Designing a nanobody against a bacterial COQ10 START domain protein

The target is a bacterial coenzyme Q-binding protein COQ10 START domain-containing protein.

Target sequence: MHCENVIEMAGSLERIYELAANIQDWPALLPHYRYVRVLEQSERHKVAAMGARRGWFPVSWRARQDLLPEQHRIRFRHLGGVSRGMEVEWRLVPASHRVRVTITHDLNYPIPLLGPLFAHYIVGELFVKPIANMTLRRIKEIVEGEAKQAG

Starting nanobody, numbered sequentially along the chain: QVQLQESGGGLVQAGDSLRLSCAASGRKLSGYPVGWFRQAPGKEREFVAASLGDTYYADSVKGRFTISRNNAKNTVYLQMNSLKPEDTAVYYCVAIFNEYDPSDGMLVFKYYWGQGTQVTVSS

Predicted complex (target, then binder):
């Protein structure tokens, strides 16, 4: 399974990176996040138990987050839960007067019965793409709202 | 215990319509992911349609097939219009629930499949 979500935002790259990196704040900022419980933390690394929702359907996973701020990238690897083994990367790229934010999700999901189609349509289309899209839309609202107030 | 029972399959001619039903017992489907998969002879099982608020379709059936639900009857439907010989397959209903994994307390998916219903489309 490979999924890609892309959005452009009018705001500072540094501020967008800060919002994406501080996952402990996501339940307060992102209505679809139920919790983020930080289990381990260092300067550039977190391990967290995370829960989100898709409508009424709750999902949860444990993830390692690695920060690469000099490259404007954030990486996650899912360590447990329904999406164990998923690799996630946020990439922030300046584009004229905006910042292009891309989230990629990659999962080799060797379910003998359903394989790549299950990963793509059940995990990818029903959960990953909508949840990532809601995250990106909400961050866009926050940073563009802040930019208007500053202007 | 969740059980799914498909019905509505049969032999039809190309261009015909057919409606599949999937009745669930043991648990309510409302609010949970549901879907349809199919398997043609000699091929792997492939995705057809899914619903969780929004609906999603395989490209090969988009515009011809519609997934829907009746929550009062605890039933999922697949309306199949403009059927083609390539749609010939056994059609399976699936429902997805979550349960806590006792080993780490994380929610995991539990998948329940129906037994399948044969759809045959002749030229």
């Amino acid at each position: 399974m490979h999924c890609e979500n892309v959005i452009e935002m009018a705001g500072s790259l540094e501020r967008i990176y800060e919002l994406a990196a501080n996952i402990q704040d996501w339940p307060a900022l992102l209505p679809h996040y139920r919790y983020v419980r930080v289990l381990e933390q260092s300067e550039r690394h977190k391990v967290a138990a995370m829960g989100a929702r898709r409508g009424w359907f709750p999902v949860s996973w444990r993830a390692r987050q690695d920060l690469l701020p000099e490259q404007h990238r954030i990486r996650f690897r899912h360590l447990g839960g329904v999406s164990r083994g998923m690799e996630v990367e946020w990439r922030l790229v300046p584009a004229s007067h905006r910042v292009r934010v891309t989230i990629t999700h990659d999962l080799n999901y060797p379910i003998p019965l359903l394989g790549p189609l299950f990963a793509h349509y059940i995990v990818g289309e029903l959960f990953v793409k909508p949840i990532a899209n809601m995250t990106l839309r909400r961050i866009k609202e926050i940073v563009e709202g802040e930019a208007k107030q500053a202007g | 215990q969740v059980q799914l029972q498909e019905s509505g399959g049969g032999l039809v001619q190309a261009g015909d319509s057919l409606r599949l039903s999937c009745a669930a017992s043991g648990r309510k489907l409302s609010g949970y992911p549901v879907g349809w998969f199919r398997q043609a002879p000699g091929k792997e099982r492939e995705f057809v349609a899914a619903s969780l608020g929004d609906t999603y379709y395989a490209d090969s059936v988009k515009g011809r097939f519609t997934i829907s639900r009746n929550n009062a009857k605890n039933t999922v439907y697949l309306q199949m219009n403009s059927l083609k010989p390539e749609d010939t397959a056994v059609y399976y209903c699936v429902a997805i629930f979550n349960e806590y994994d006792p080993s780490d307390g994380m929610l995991v998916f539990k998948y329940y499949w129906g037994q399948g219903t044969q759809v045959t489309v002749s030229s």

All structures and outcomes here are computed predictions, and real binding may differ.

1. What does Met106→Leu do in the nanobody's CDR3? Predicted affinity rises. Methionine lies against the target's Ser60 and Trp61, while leucine also reaches Arg62 and Gly80, so its branched shape probably fills this patch better. The variant becomes the working design.

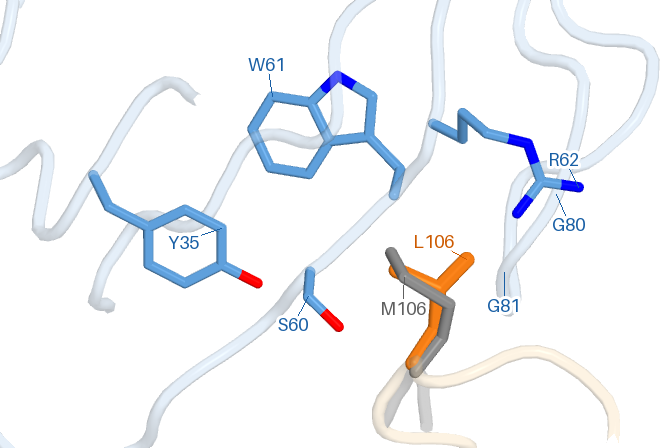
Met106→Leu near target Ser60, Trp61, Arg62 and Gly80, with the old side chain gray, the new one orange and target residues blue. Here and below, any dashes link polar atoms that lie close in one sampled model; the discussion ignores those that don't recur across predictions.

2. How does Gly31→Leu/Phe109→Ile fare? It ranks far worse, with no reliable binding mode. In the working design, Gly31 in CDR1 hydrogen-bonds to the backbone of target Trp56, and Phe109 in CDR3 sits among target Phe57, Val59, Val82 and Phe127. Isoleucine may be too small to span that hydrophobic cluster, though either replacement could be responsible.

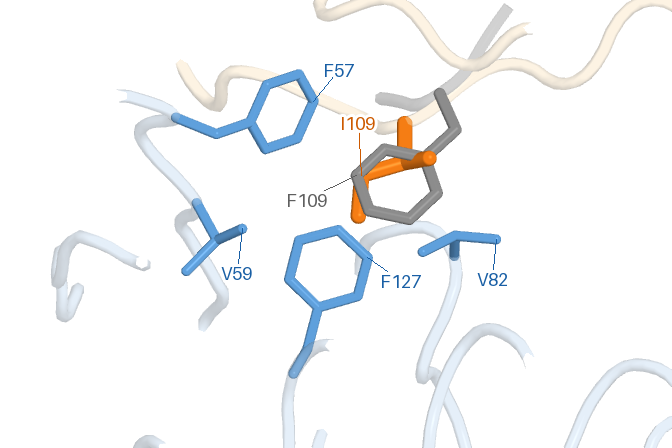
Phe109→Ile with target Phe57, Val59, Val82 and Phe127.

3. What follows from Tyr32→Ala/Leu107→Thr? The pair is predicted to be strongly deleterious, and the nanobody's placement becomes uncertain. Tyr32 in CDR1 normally rests on target Trp56 and Phe57, while Leu107 in CDR3 covers target Pro58 and makes a backbone hydrogen bond with Ser60. Both replacements remove nonpolar surface, a plausible cost.

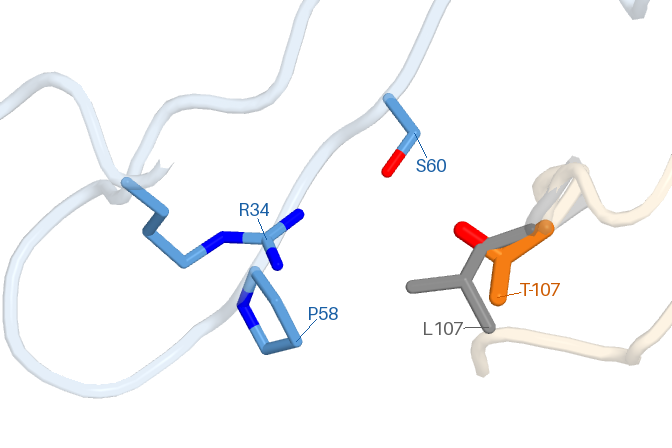
Leu107→Thr with target Arg34, Pro58 and Ser60.

4. Where does Tyr56→Val/Phe109→Leu rank? It scores below the working design. In CDR2, Val56 gives up tyrosine's hydrogen bonds to target Arg54 and the Glu125 backbone, but stays against Glu125 and Leu126 and adds Tyr121. Leu109 keeps target Phe57 and Val82 but loses Val59 and Phe127. Binder Ile96 gains target Phe118, evidently without making up the difference.

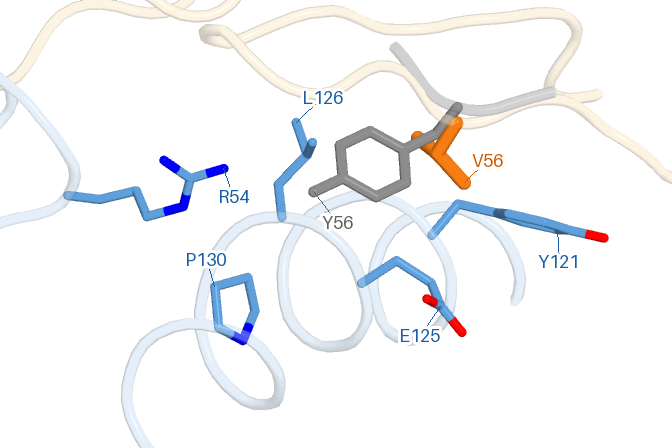
Tyr56→Val with target Arg54, Tyr121, Glu125 and Leu126.

5. What happens with Tyr32→Trp alone? It ranks far worse, and no dependable complex emerges. Tryptophan is aromatic too, but its larger ring system may not fit where tyrosine meets target Trp56 and Phe57.

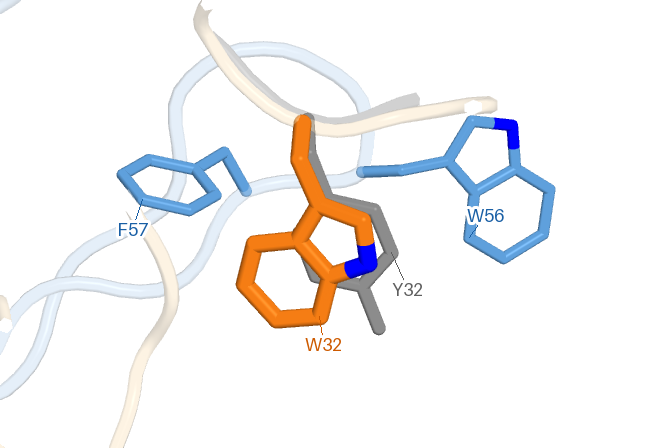
Tyr32→Trp with target Trp56 and Phe57.

6. How does Ser30→Asn/Asp104→Arg affect the interface? Predicted affinity falls sharply, leaving the binding mode unresolved. Ser30 in CDR1 only grazes target Trp56, whereas Asp104 in CDR3 forms a salt bridge with target Arg62. Facing that arginine with another positive charge is the likelier problem, although the replacements are not tested separately.

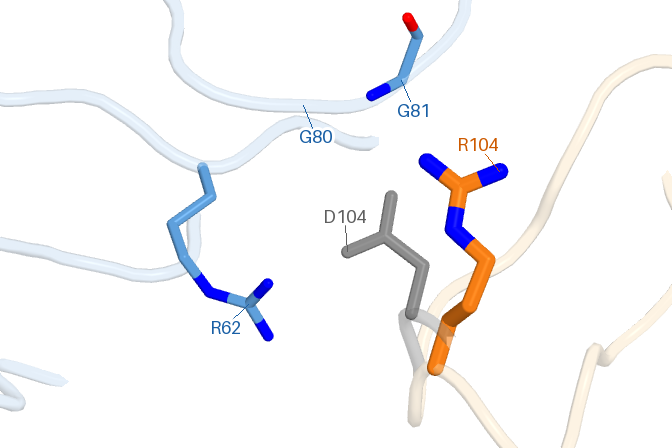
Asp104→Arg with target Arg62, Gly80 and Gly81.

7. What is the effect of Leu106→Phe? It is predicted to be strongly deleterious, with no trustworthy placement. The patch formed by target Ser60, Trp61, Arg62 and Gly80 accepts methionine and favors leucine, so a broad, rigid ring probably exceeds the available room.

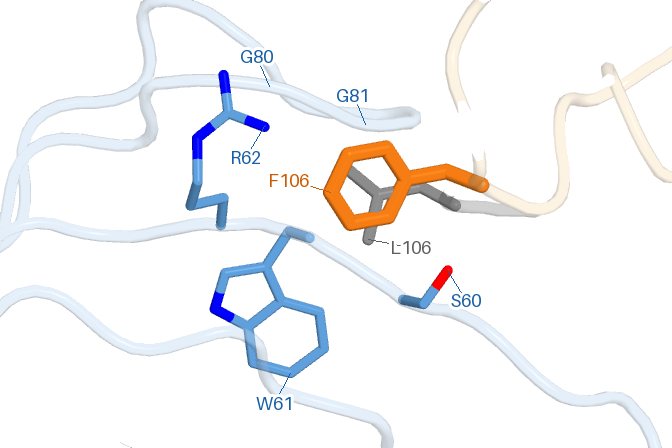
Leu106→Phe with target Ser60, Trp61, Arg62 and Gly80.

8. How does Pro33→Val/Asn98→Ser compare? The modelled interaction gets stronger. In CDR1, Val33 extends proline's contact with target Phe57 to Leu126 and Phe127. In CDR3, Ser98 retains the hydrogen bond to the target Pro58 backbone and now nestles against that residue as well as Phe57. Binder Leu52 gains target Phe57, and binder Leu107 gains Val59 and Ser60. This closer fit seems to outweigh losing the binder Ala50 contact with Leu126 and the binder Tyr56 bond to Arg54. Both replacements enter the working design.

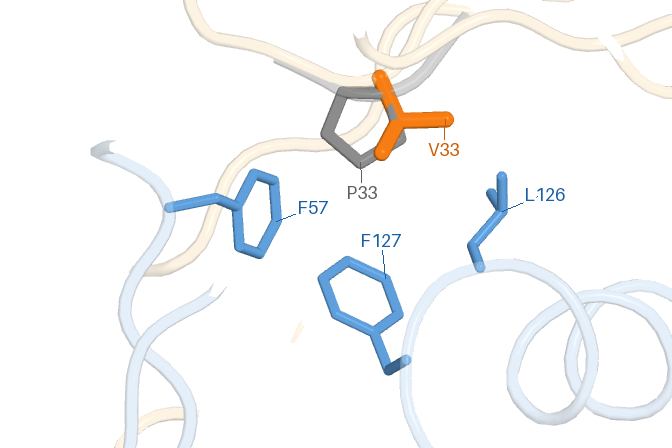
Pro33→Val with target Phe57, Leu126 and Phe127.

9. What comes of Ala50→Asp/Phe97→Leu? The variant scores far below the working design and cannot be placed reliably. Ala50 in CDR2 lies at the edge of target Ile122 and Leu126, and Phe97 in CDR3 just brushes target Phe57. A charge beside those nonpolar helix residues could be costly, as could losing the ring at 97.

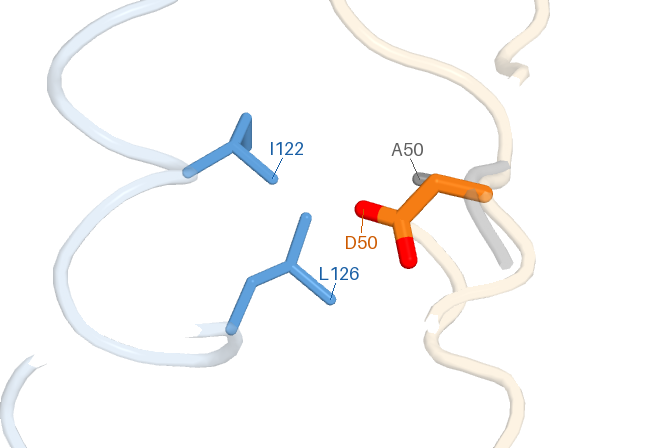
Ala50→Asp near target Ile122 and Leu126, with the variant laid onto the earlier design's pose.

10. What does Val33→Pro/Tyr111→Phe do? Predicted affinity falls. In CDR3, Phe111 trades tyrosine's contact with target Ala119 for Phe118 and Ile122. The restored Pro33 keeps Phe57 but loses target Leu126 and Phe127, and binder Leu52 slips off Phe57. This suggests valine's reach matters, though Phe111 may contribute to the decline.

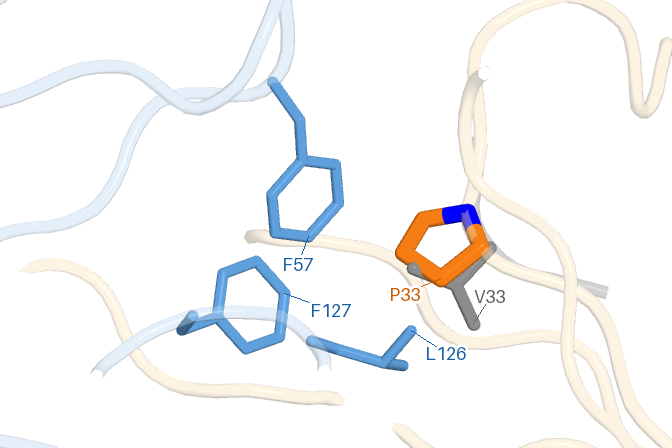
Val33→Pro with target Phe57, Leu126 and Phe127.

11. And Leu107→Gly/Tyr111→Phe? This variant ranks far worse. Phe111 stays on target Ala119, as tyrosine does. Gly107 preserves the backbone hydrogen bond with target Ser60 but has no side chain to cover Pro58, Val59 and Ser60, probably the main cost. Binder Asp104 also loses its salt bridge to Arg62, while binder Ala50 and Tyr56 recover their contacts with Leu126 and Arg54.

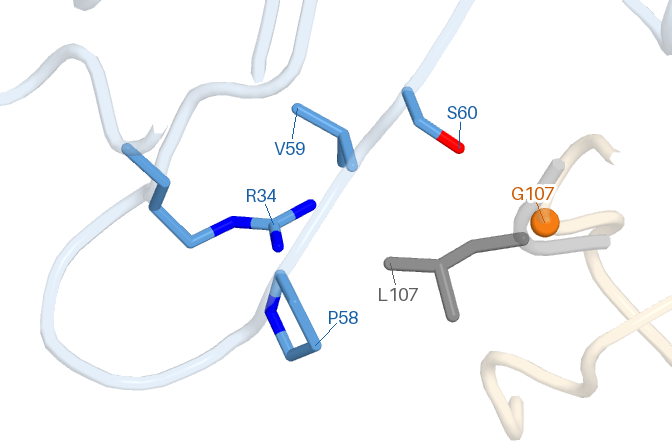
Leu107→Gly with target Pro58, Val59 and Ser60.

12. How does Tyr56→Val/Phe97→Tyr perform? It is predicted to be beneficial and becomes the working design. Val56 again exchanges the hydrogen bond to the target Glu125 backbone for contact with Tyr121, keeping Glu125 and Leu126. Tyr97, like phenylalanine, only skims target Phe57, so the contacts do not settle which replacement helps. Valine's acceptance here hints that Leu109 was the liability in variant 4, although the background has changed.

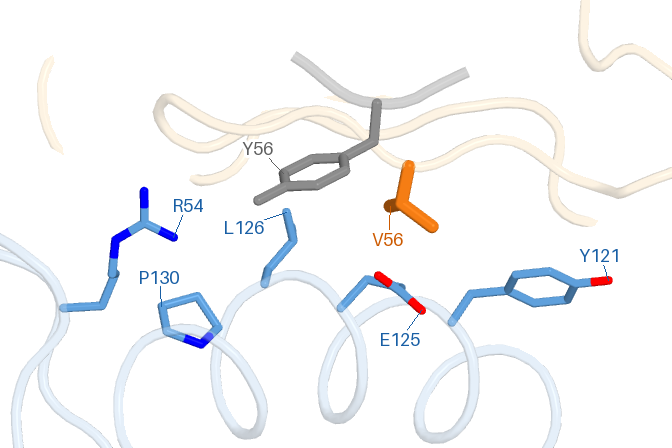
Tyr56→Val with target Tyr121, Glu125 and Leu126.

13. What about Gly31→Leu/Asp104→Glu? The pair is predicted to be neutral, and the working design stays. Leu31 adds a glancing contact with target Trp56 to the one with Phe57, and binder Tyr97 settles onto Phe57 and Pro58. Asp104 by now meets target Arg62 through a backbone hydrogen bond, which Glu104 preserves. Tolerance of Leu31 points toward Ile109 as the trouble in variant 2.

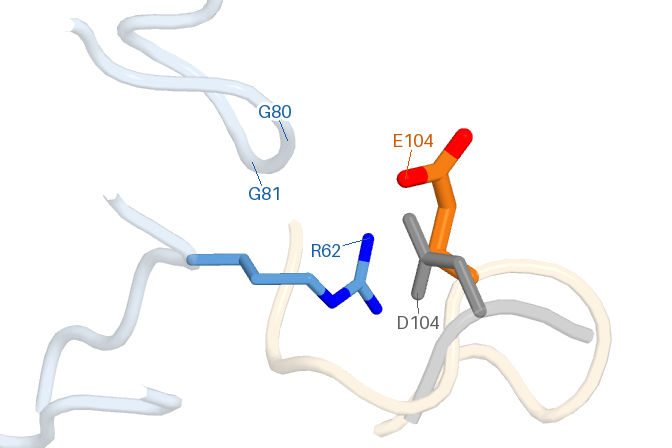
Asp104→Glu with target Arg62, Gly80 and Gly81.

14. What does Gly31→Ile do by itself? Predicted affinity is about unchanged, and it is not carried forward. Isoleucine makes only light contact with target Trp56 and Phe57, suggesting a peripheral position. Binder Tyr97 gains Phe57 and Pro58, while binder Ser98 loses Phe57.

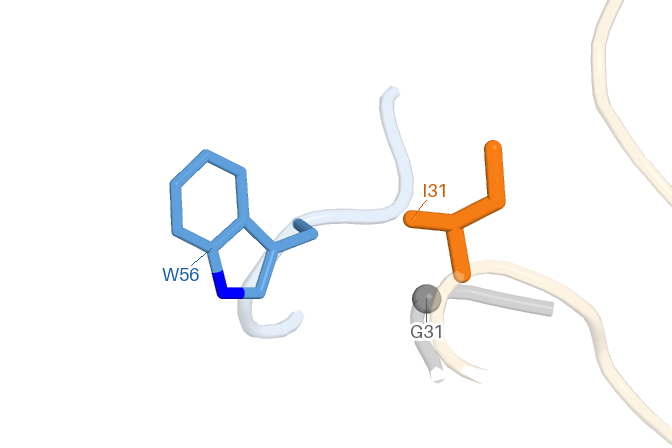
Gly31→Ile with target Trp56.

15. How does Tyr97→Ile/Ser98→Gly turn out? The modelled interaction gets much weaker. Ile97 remains at the fringe of target Phe57, but Gly98 loses serine's close fit against Phe57 and Pro58 and its hydrogen bond to the Pro58 backbone. Binder Asp104 loses its bond to Arg62, while binder Leu106 reaches Gly81 and binder Leu107 forms a backbone bond with Val82. CDR3 appears to shift, perhaps because its serine anchor is gone.

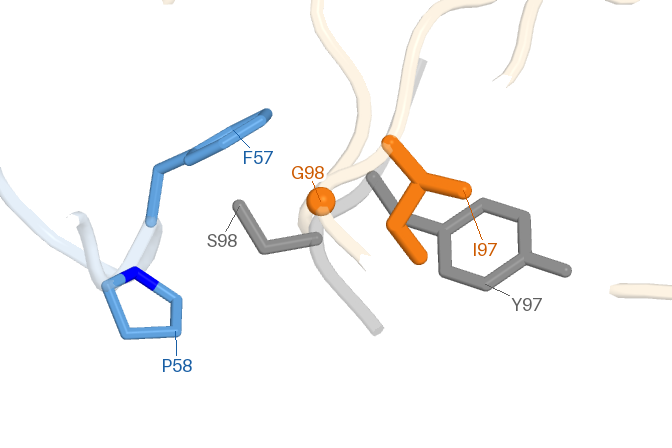
Tyr97→Ile/Ser98→Gly with target Phe57 and Pro58.

The best design is variant 12, carrying Pro33→Val/Tyr56→Val/Phe97→Tyr/Asn98→Ser/Met106→Leu. It ranks far better than the starting nanobody and has a confidently predicted interface.

Final sequence: QVQLQESGGGLVQAGDSLRLSCAASGRKLSGYVVGWFRQAPGKEREFVAASLGDTVYADSVKGRFTISRNNAKNTVYLQMNSLKPEDTAVYYCVAIYSEYDPSDGLLVFKYYWGQGTQVTVSS

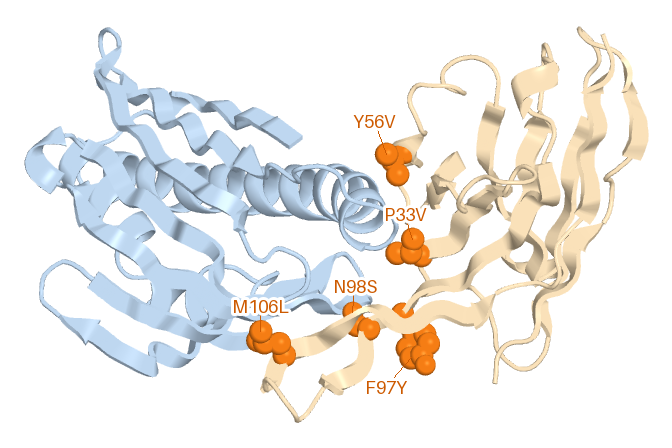
The final complex, with the target pale blue, the nanobody pale orange and side chains that differ from the start as orange spheres.

The predictions favor a binder that covers the target's Phe57 and Phe127 with hydrophobic side chains: Val33, Leu52 and the full ring of Phe109. Along the target's Pro58–Arg62 strand, they favor a small hydrogen-bonding residue at binder position 98 and leucines at 106 and 107. Binder Val56 and framework Phe47 supply nonpolar contact with the helix around target Tyr121. Acidic residues suit the target's arginines, with binder Asp54 at Arg54 and aspartate or glutamate at 104 beside Arg62. Binder position 31 tolerates glycine, leucine or isoleucine.

The clearest things to avoid in the binder are tryptophan at 32 and phenylalanine at 106. On the less direct evidence of paired replacements, the predictions also disfavor smaller side chains at 32, 107 and 109, glycine at 98, positive charge at 104 and negative charge at 50.